# Tuning a minibinder against an HD/PDEase domain protein

The starting design is an 85-residue minibinder that lays two helices against its target, an HD/PDEase domain-containing protein from Listeriaceae.

Target: MDNQMLDKAKVYIQKKFADEKTGHDWYHIDRVYKMAVFLQSKEGGNLMLIKMAALFHDFADSKLNSDPTQAGQVMEDWFRSHGLTEDEVQNISSIIENVSFSHGKSKQAKLDVESKIVQDADRLDAIGAIGIARCFTYGGVKGRYIYNLKNMEGSSIQHFYDKLLLIKDKIQTDTARPIAHTRHEALVSFLNTLENECNIQF

Starting binder: MSELLEEYLALMESVLKIMKKALEELPGEDSAEYKAYFAVQADWIQRIIAKAKQQLSPEDFKEFIRISREDAKALGLPDFFKNAL

Predicted structure:
């Protein structure tokens, strides 16, 4: 893997996600990529595996693909056609698989450092100011209430309590942990401000 | 009952039902996932109780606690309301 192949990967991913509007666009991938590179600089691990896994981490996501298995095969074929060895293909695919599993479905006793880095980079993008914006963007696309006191299920505010407020506790790397705490504080501050504006407790 | 009381009752009922369903889908109660989820929900429930006490009349707050306590019991959830009055 070299920088020329990486540049081709960036172009390919930019094109694939050009029209995505659910908050899983190229700019999400770019933030995850940049955060993953930063985390690697402190935590170590194979930089090119991390870069590639970050770029492709949403490629075969079931929320974005009608046939995730075929999407995964297309991704691996792309790797092979650009000169990646079978070991490199499997290593990147394994990291992506670890990132895309829900915490309730894919409990691995131990993750490699590359998987921890990409997973943490992705989790960090779900919280803080950008995570708040993404939460309501996704909710709008799905026709969700911001909140509805008679029906909180599925609302965007319920999503804070179902998922976002738990993310800081799932962070795996020492470098990401203080960043997650700061971004978590942004979630709490937003809820407090919204509570005051709406004059009711969320 | 007052409109504000109805809103607090609906909110608490929704939170408790969603919590019960989610806890059934999580690993056992000794797991880190279960404990973290429970702590977030328990804190939220306590903040709802505190706000309801601030905003409801004393009579309406007693009714809120009575009904919500029954709802939690029916769902097999802990008595979050034990010291609220």
């Amino acid at each position: 893997m070299d920088n020329q192949m990486l540049d081709k990967a960036k172009v390919y991913i930019q094109k694939k996600f050009a029209d995505e509007k659910t908050g899983h666009d190229w700019y999400h991938i770019d933030r995850v990529y940049k955060m993953a590179v930063f985390l690697q600089s402190k935590e170590g691990g194979n930089l090119m595996l991390i870069k590639m896994a970050a770029l492709f981490h949403d490629f075969a996501d079931s929320k974005l693909n009608s046939d995730p298995t075929q999407a995964g095969q297309v991704m691996e074929d792309w790797f092979r056609s650009h000169g990646l060895t079978e070991d490199e293909v499997q290593n990147i695919s394994s990291i992506i698989e670890n990132v895309s599993f829900s915490h309730g479905k894919s409990k691995q006793a131990k993750l490699d450092v590359e998987s921890k880095i990409v997973q943490d980079a992705d989790r960090l993008d779900a919280i803080g100011a950008i995570g708040i914006a993404r939460c309501f963007t996704y909710g709008g696309v799905k026709g969700r209430y911001i909140y509805n006191l008679k029906n909180m299920e599925g609302s965007s505010i319920q999503h804070f309590y179902d998922k976002l407020l738990l993310i800081k506790d799932k962070i795996q790397t020492d470098t990401a942990r203080p960043i997650a705490h700061t971004r978590h504080e942004a979630l709490v501050s937003f809820l407090n401000t919204l509570e005051n504006e709406c004059n009711i407790q969320f | 009952m007052s409109e504000l009381l109805e809103e607090y009752l609906a909110l608490m009922e929704s939170v408790l039902k969603i919590m019960k369903k989610a806890l059934e889908e999580l690993p056992g109660e000794d797991s880190a996932e279960y404990k973290a989820y429970f702590a977030v929900q328990a804190d939220w429930i306590q903040r709802i109780i505190a706000k309801a006490k601030q905003q409801l009349s004393p009579e309406d707050f007693k009714e809120f606690i009575r009904i919500s306590r029954e709802d939690a019991k029916a769902l097999g959830l802990p008595d979050f309301f034990k010291n609220a009055l």

The binder's first helix follows the target's L149–E153 loop. Its second crosses the target helix bearing Y161 and L166 and reaches the target's tail, N199–F202. All structures and binding effects here, however plausible, are computed rather than measured.

Each mutant is built from, and compared with, the best design so far, called the reference. Swaps always name binder residues.

## 1. Q41→N and K51→F

In the second helix, Q41 hydrogen-bonds to the backbone of target Y161, and K51 rests against target Q201. How does this mutant fare against the reference?

Prediction: It fares far worse, with no reliable placement on the target. The shorter asparagine may miss the backbone, or phenylalanine may suit polar Q201 poorly; either swap could be responsible.

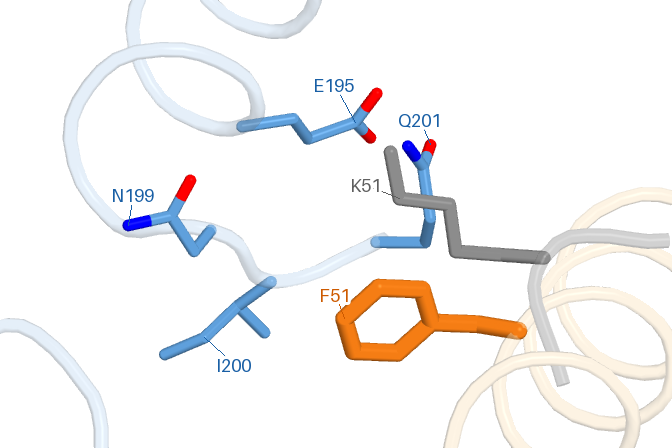
K51→F near target E195, N199 and Q201, with the old side chain gray, the new one orange and target residues blue. The close-ups each come from a single predicted structure, whose polar contacts are dashed; the discussion ignores those that don't recur across predictions.

## 2. I18→K and R47→W

First-helix I18 lies against target M152, E153 and Q158. Second-helix R47 hydrogen-bonds to target Y161 and touches Q201. Are these swaps expected to increase affinity?

Prediction: No; a large decrease is expected, and the binding arrangement becomes uncertain. Losing isoleucine's snug fit or arginine's flexible polar reach could explain it.

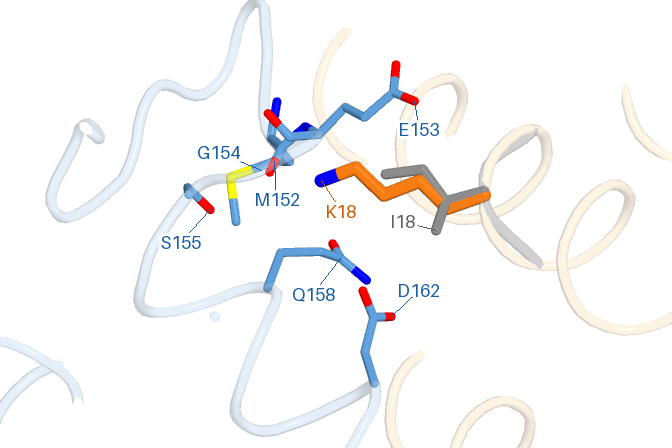
I18→K, overlaid on the reference pose, near target M152, E153 and Q158.

## 3. Y8→Q

Y8, in the first helix, only grazes target I200 and Q201. How does glutamine here change affinity?

Prediction: It probably leaves it about unchanged, and the reference stays. Q8 makes no lasting contact, and binder W44 loses its hydrogen bond to target F202. The tyrosine apparently contributes little at this stage.

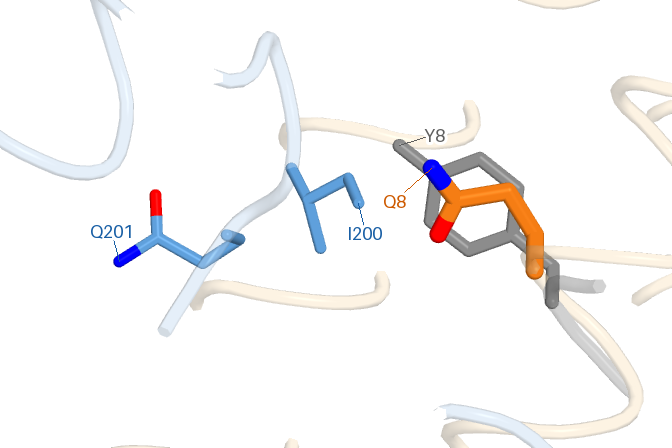
Y8→Q beside target I200 and Q201.

## 4. I18→T and K51→L

I18 meets target M152, E153 and Q158, while K51 meets Q201. What do these swaps do to the strength of the complex?

Prediction: They weaken it greatly, leaving no dependable docking. Threonine keeps isoleucine's branching but offers less nonpolar surface, and leucine removes a charge. Either might matter.

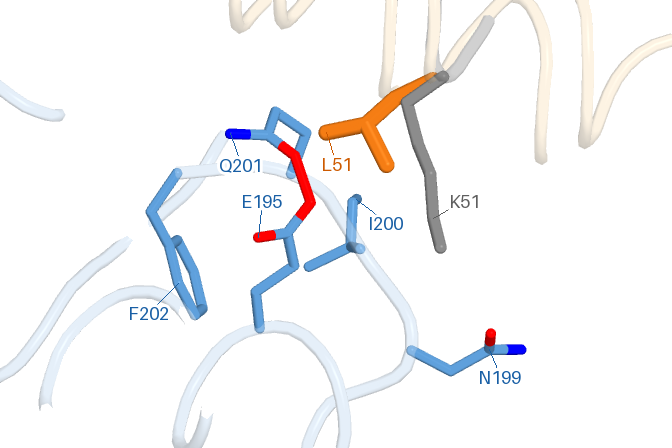
K51→L, overlaid on the reference pose, near target E195, Q201 and F202.

## 5. E25→K and W44→Q

E25, in the first helix, has no lasting target contact. Second-helix W44 sits among target M152, Q158, Y161 and F202, hydrogen-bonding to the F202 backbone. How does this mutant compare with the reference?

Prediction: It fares better and becomes the reference. Q44 gives up M152 but keeps Y161 and F202, backbone bond included, and adds a hydrogen bond to Q158. Binder R47 shifts its hydrogen bond from target Y161 to N192. The site seems to welcome a polar tip, although K25, still without a steady partner, may also contribute.

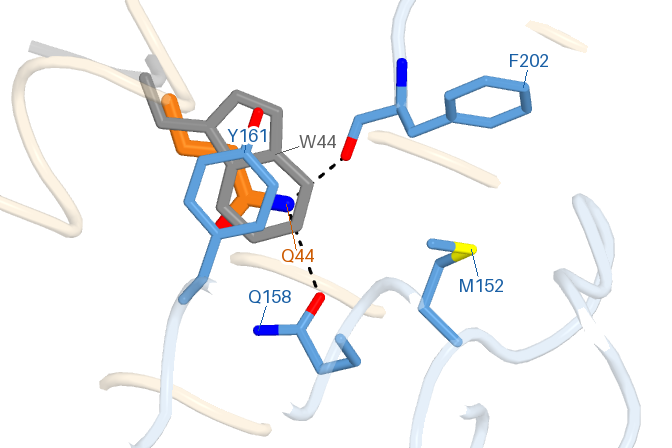
W44→Q among target M152, Q158, Y161 and F202.

## 6. Q44→V

Q44 now hydrogen-bonds to target Q158 and the F202 backbone while leaning on Y161. Is valine expected to increase affinity?

Prediction: No; a steep decrease is expected, with no trustworthy pose. This lone swap shows that position 44 matters, probably because valine lacks both the reach and the hydrogen-bonding tip.

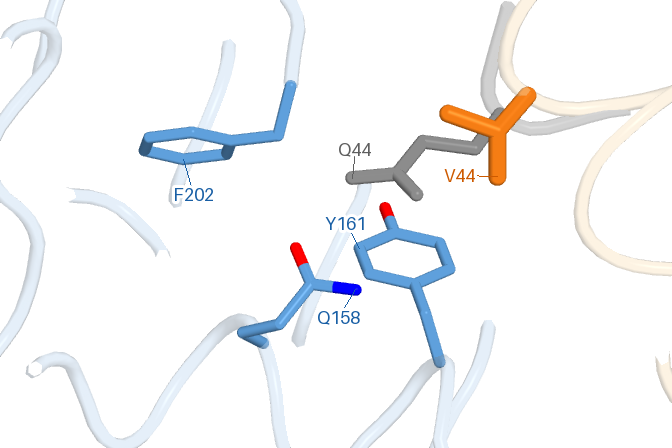
Q44→V near target Q158, Y161 and F202.

## 7. E33→F and Q44→M

Second-helix E33 touches target K105 in this reference, and Q44 bridges target Q158 and F202. How do these swaps change affinity?

Prediction: They probably lower it sharply, and the binder's placement is unresolved. Methionine has the length but cannot donate side-chain hydrogen bonds, which would fit the valine result. F33 may share the blame.

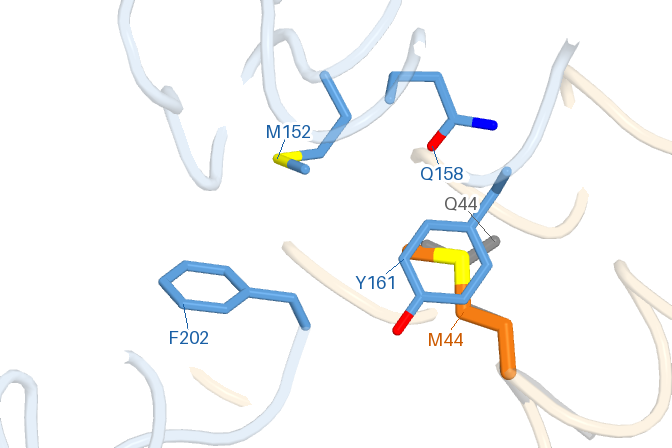
Q44→M among target M152, Q158, Y161 and F202.

## 8. Y37→F and R47→L

Second-helix Y37 rests on target L166. R47 hydrogen-bonds to target N192, forms a salt bridge with E195 and touches Q201. What do these swaps do to the complex?

Prediction: They weaken it greatly, and no convincing arrangement emerges. Leucine cannot replace arginine's polar bonds, making it the likelier cause, but tyrosine's lost hydroxyl is not tested separately.

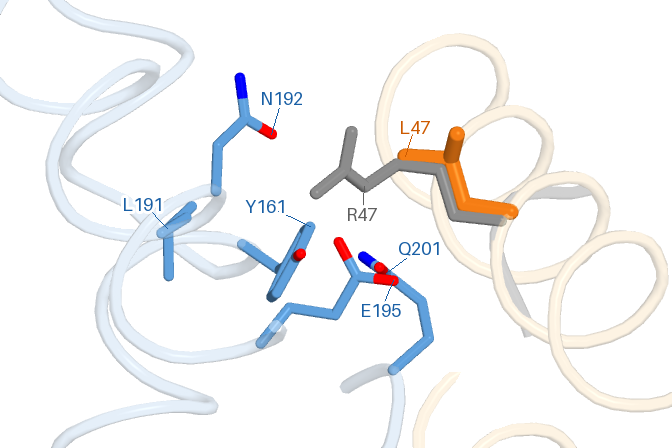
R47→L near target N192, E195 and Q201.

## 9. S14→N and A36→L

First-helix S14 touches target N151 and hydrogen-bonds to the M152 backbone. Second-helix A36 just brushes target L166. How does this mutant fare?

Prediction: It fares better, and both swaps enter the reference. N14 hydrogen-bonds to the backbone of target K150, M152 and E153, while L36 reaches L166, D169 and K170. An amide suits exposed loop backbone, and leucine plausibly fills space that alanine leaves empty. Either or both could supply the gain.

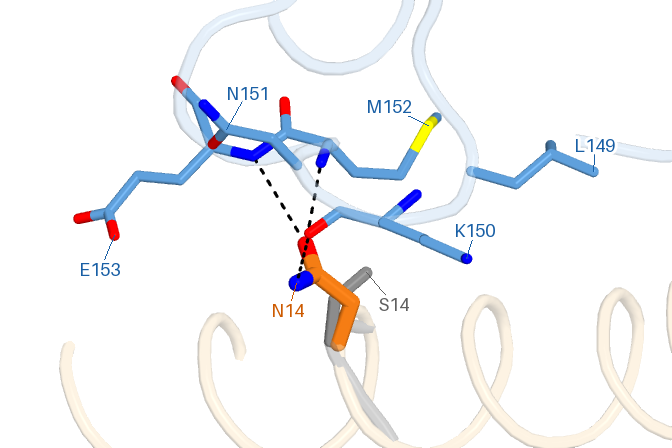
S14→N along the target loop from L149 to E153.

## 10. E7→D and E33→R

First-helix E7 lies against target L149, and E33 now skims target H103 and G104. Are these swaps expected to raise affinity?

Prediction: No; a large drop is expected. Yet D7 keeps L149, R33 hydrogen-bonds to the H103 and G104 backbone, and binder K51 gains a salt bridge with target E195. Binder N14 loses target N151 and E153, but the contacts do not clearly explain so large a drop.

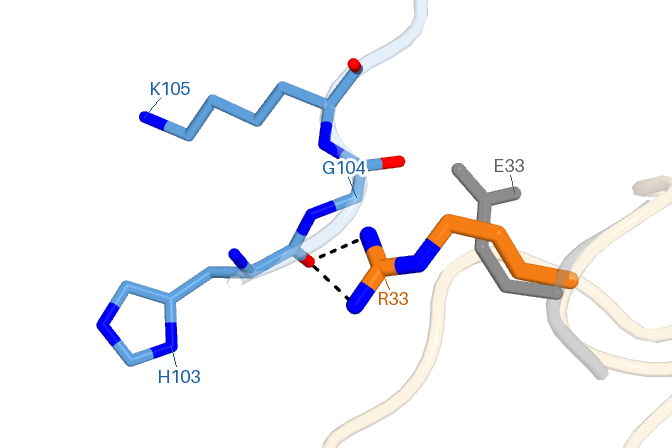
E33→R beside target H103, G104 and K105.

## 11. I18→E and Q41→I

I18 covers target M152, E153 and Q158, while Q41 touches target Y161 and bonds to its backbone. How do these swaps change affinity?

Prediction: They probably lower it greatly, with no settled binding position. Glutamate brings negative charge near target E153, and isoleucine cannot make glutamine's hydrogen bond. Both are plausible penalties.

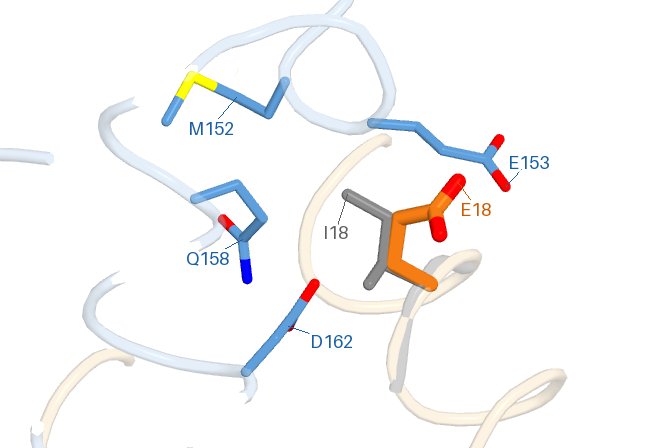
I18→E, overlaid on the reference pose, near target M152, E153 and D162.

## 12. I18→M and R47→A

I18 has those same partners, and R47 engages target N192, E195 and Q201. What do these swaps do to the strength of the complex?

Prediction: They weaken it severely, leaving the pose in doubt. Methionine stays nonpolar but changes shape, while alanine removes arginine's reach and charge. The pairing hides whether methionine alone would be tolerated.

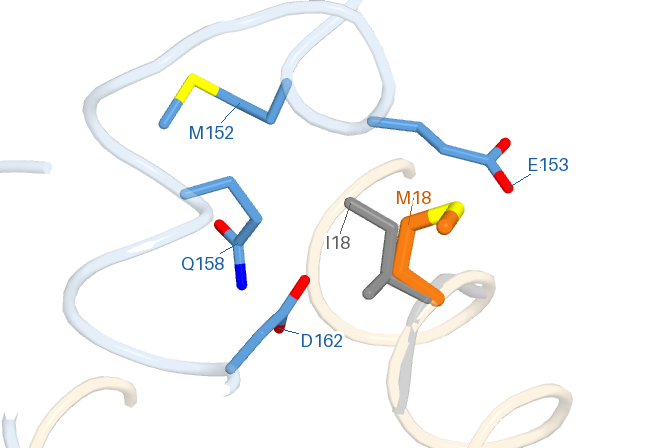
I18→M, overlaid on the reference pose, near target M152, E153 and Q158.

## 13. V40→I and K51→L

Second-helix V40 nestles against target Y161, L165 and L166, and K51 against Q201. How does this mutant compare with the reference?

Prediction: It fares far worse and cannot be placed reliably. Isoleucine might crowd a tight site, but K51→L also appears in mutant 4, so it may be the cause.

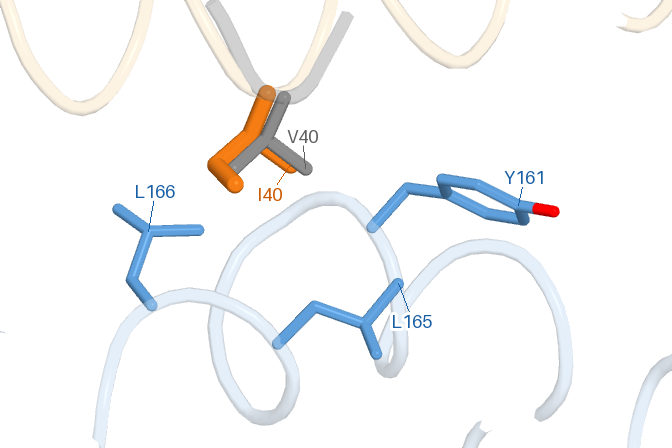
V40→I against target Y161, L165 and L166.

## 14. L11→R and K21→Y

In the first helix, L11 touches target L149 and M152 and shares a backbone hydrogen bond with L149. K21 forms a salt bridge with target E153. Is an affinity increase expected from these swaps?

Prediction: No; a large decrease is expected. R11 still touches L149 and M152 and bonds to the Q201 and F202 backbone, but the L149 hydrogen bond and the salt bridge disappear. Y21 finds no steady partner, and binder N14 loses N151 and E153. The new bonds apparently cannot compensate for a looser hold on the loop.

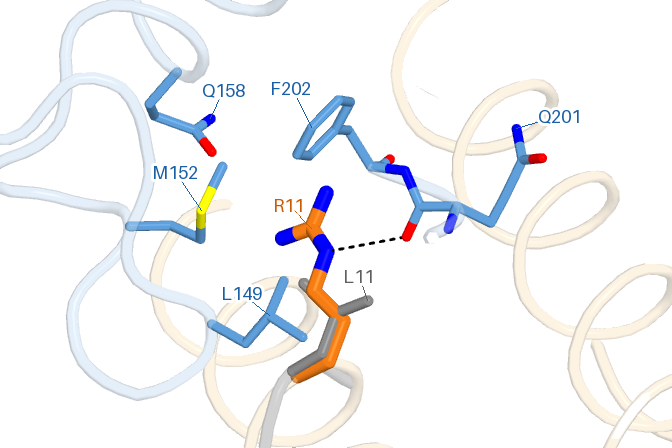
L11→R among target L149, M152, Q201 and F202.

## 15. Q44→R

Q44 touches target Y161 and F202, hydrogen-bonding to Q158 and the F202 backbone. How does arginine change affinity?

Prediction: It probably raises it, and R44 joins the reference. Arginine keeps the same partners. Elsewhere, binder Y8 settles against target I200, while N14 loses N151 and E153, and V40 loses Y161. These shifts do not clearly explain the gain, though a longer, charged hydrogen-bond donor may suit the target's chain end at F202.

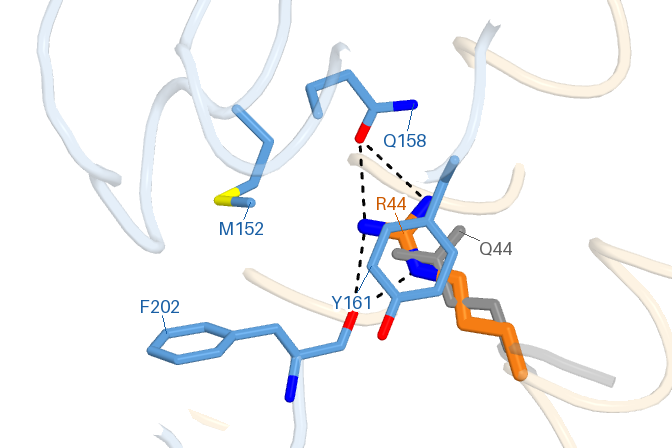
Q44→R among target M152, Q158, Y161 and F202.

## 16. L4→R and E7→N

Early in the first helix, L4 has no lasting target contact, and E7 touches target L149. What do these swaps do to the complex?

Prediction: They strengthen it, and both are kept. R4 only brushes target N199, and N7 retains L149. The contacts offer little explanation; the more positive charge may help.

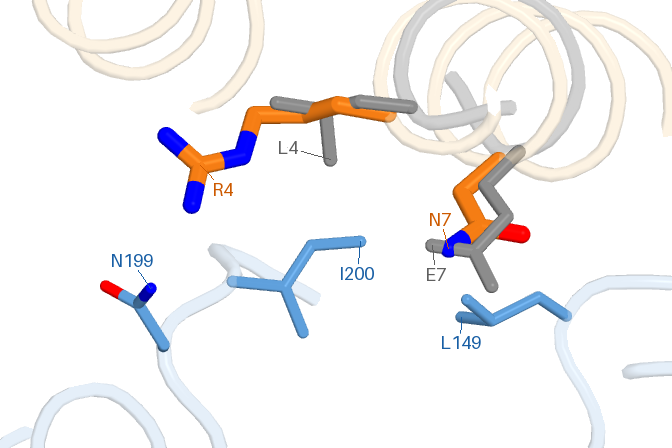
E7→N and L4→R near target L149, N199 and I200.

## What the target favors

Mutant 16 is the best design overall, carrying L4→R, E7→N, S14→N, E25→K, A36→L and W44→R. It is predicted to bind far better than the start, with a confidently modelled interface.

Final binder: MSERLENYLALMENVLKIMKKALEKLPGEDSAEYKLYFAVQADRIQRIIAKAKQQLSPEDFKEFIRISREDAKALGLPDFFKNAL

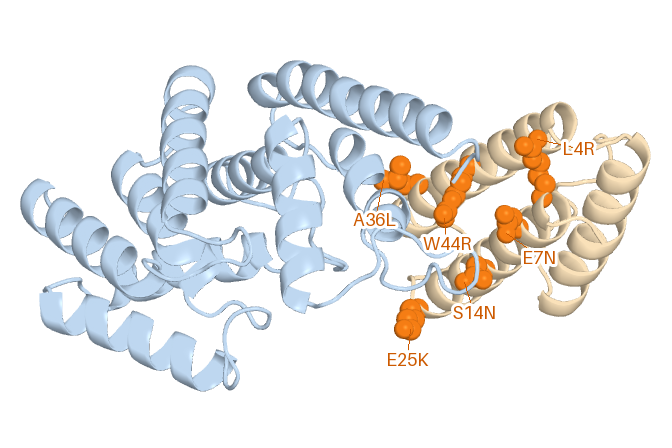
The final complex, with the target pale blue, the binder pale orange and side chains that differ from the start as orange spheres.

The predictions most clearly favor a long hydrogen-bond donor at binder position 44, facing target Q158, Y161 and F202. Arginine does best, while valine, and methionine in a paired swap, do badly.

Along the target's L149–E153 loop, they favor nonpolar L11 and I18 against M152, an amide at 14 for the backbone, and positive K21 opposite E153. On the target helix, binder L36, Y37 and V40 cover L166, while Q41 bonds to the Y161 backbone. Near the target's tail, long, positive R47 and K51 are favored over nonpolar replacements.

Most of these preferences come from paired swaps, so they remain tentative. The predictions argue against disturbing I18, stripping polar groups from positions 41, 44, 47 and 51, or giving up the hold on the loop for new hydrogen bonds elsewhere.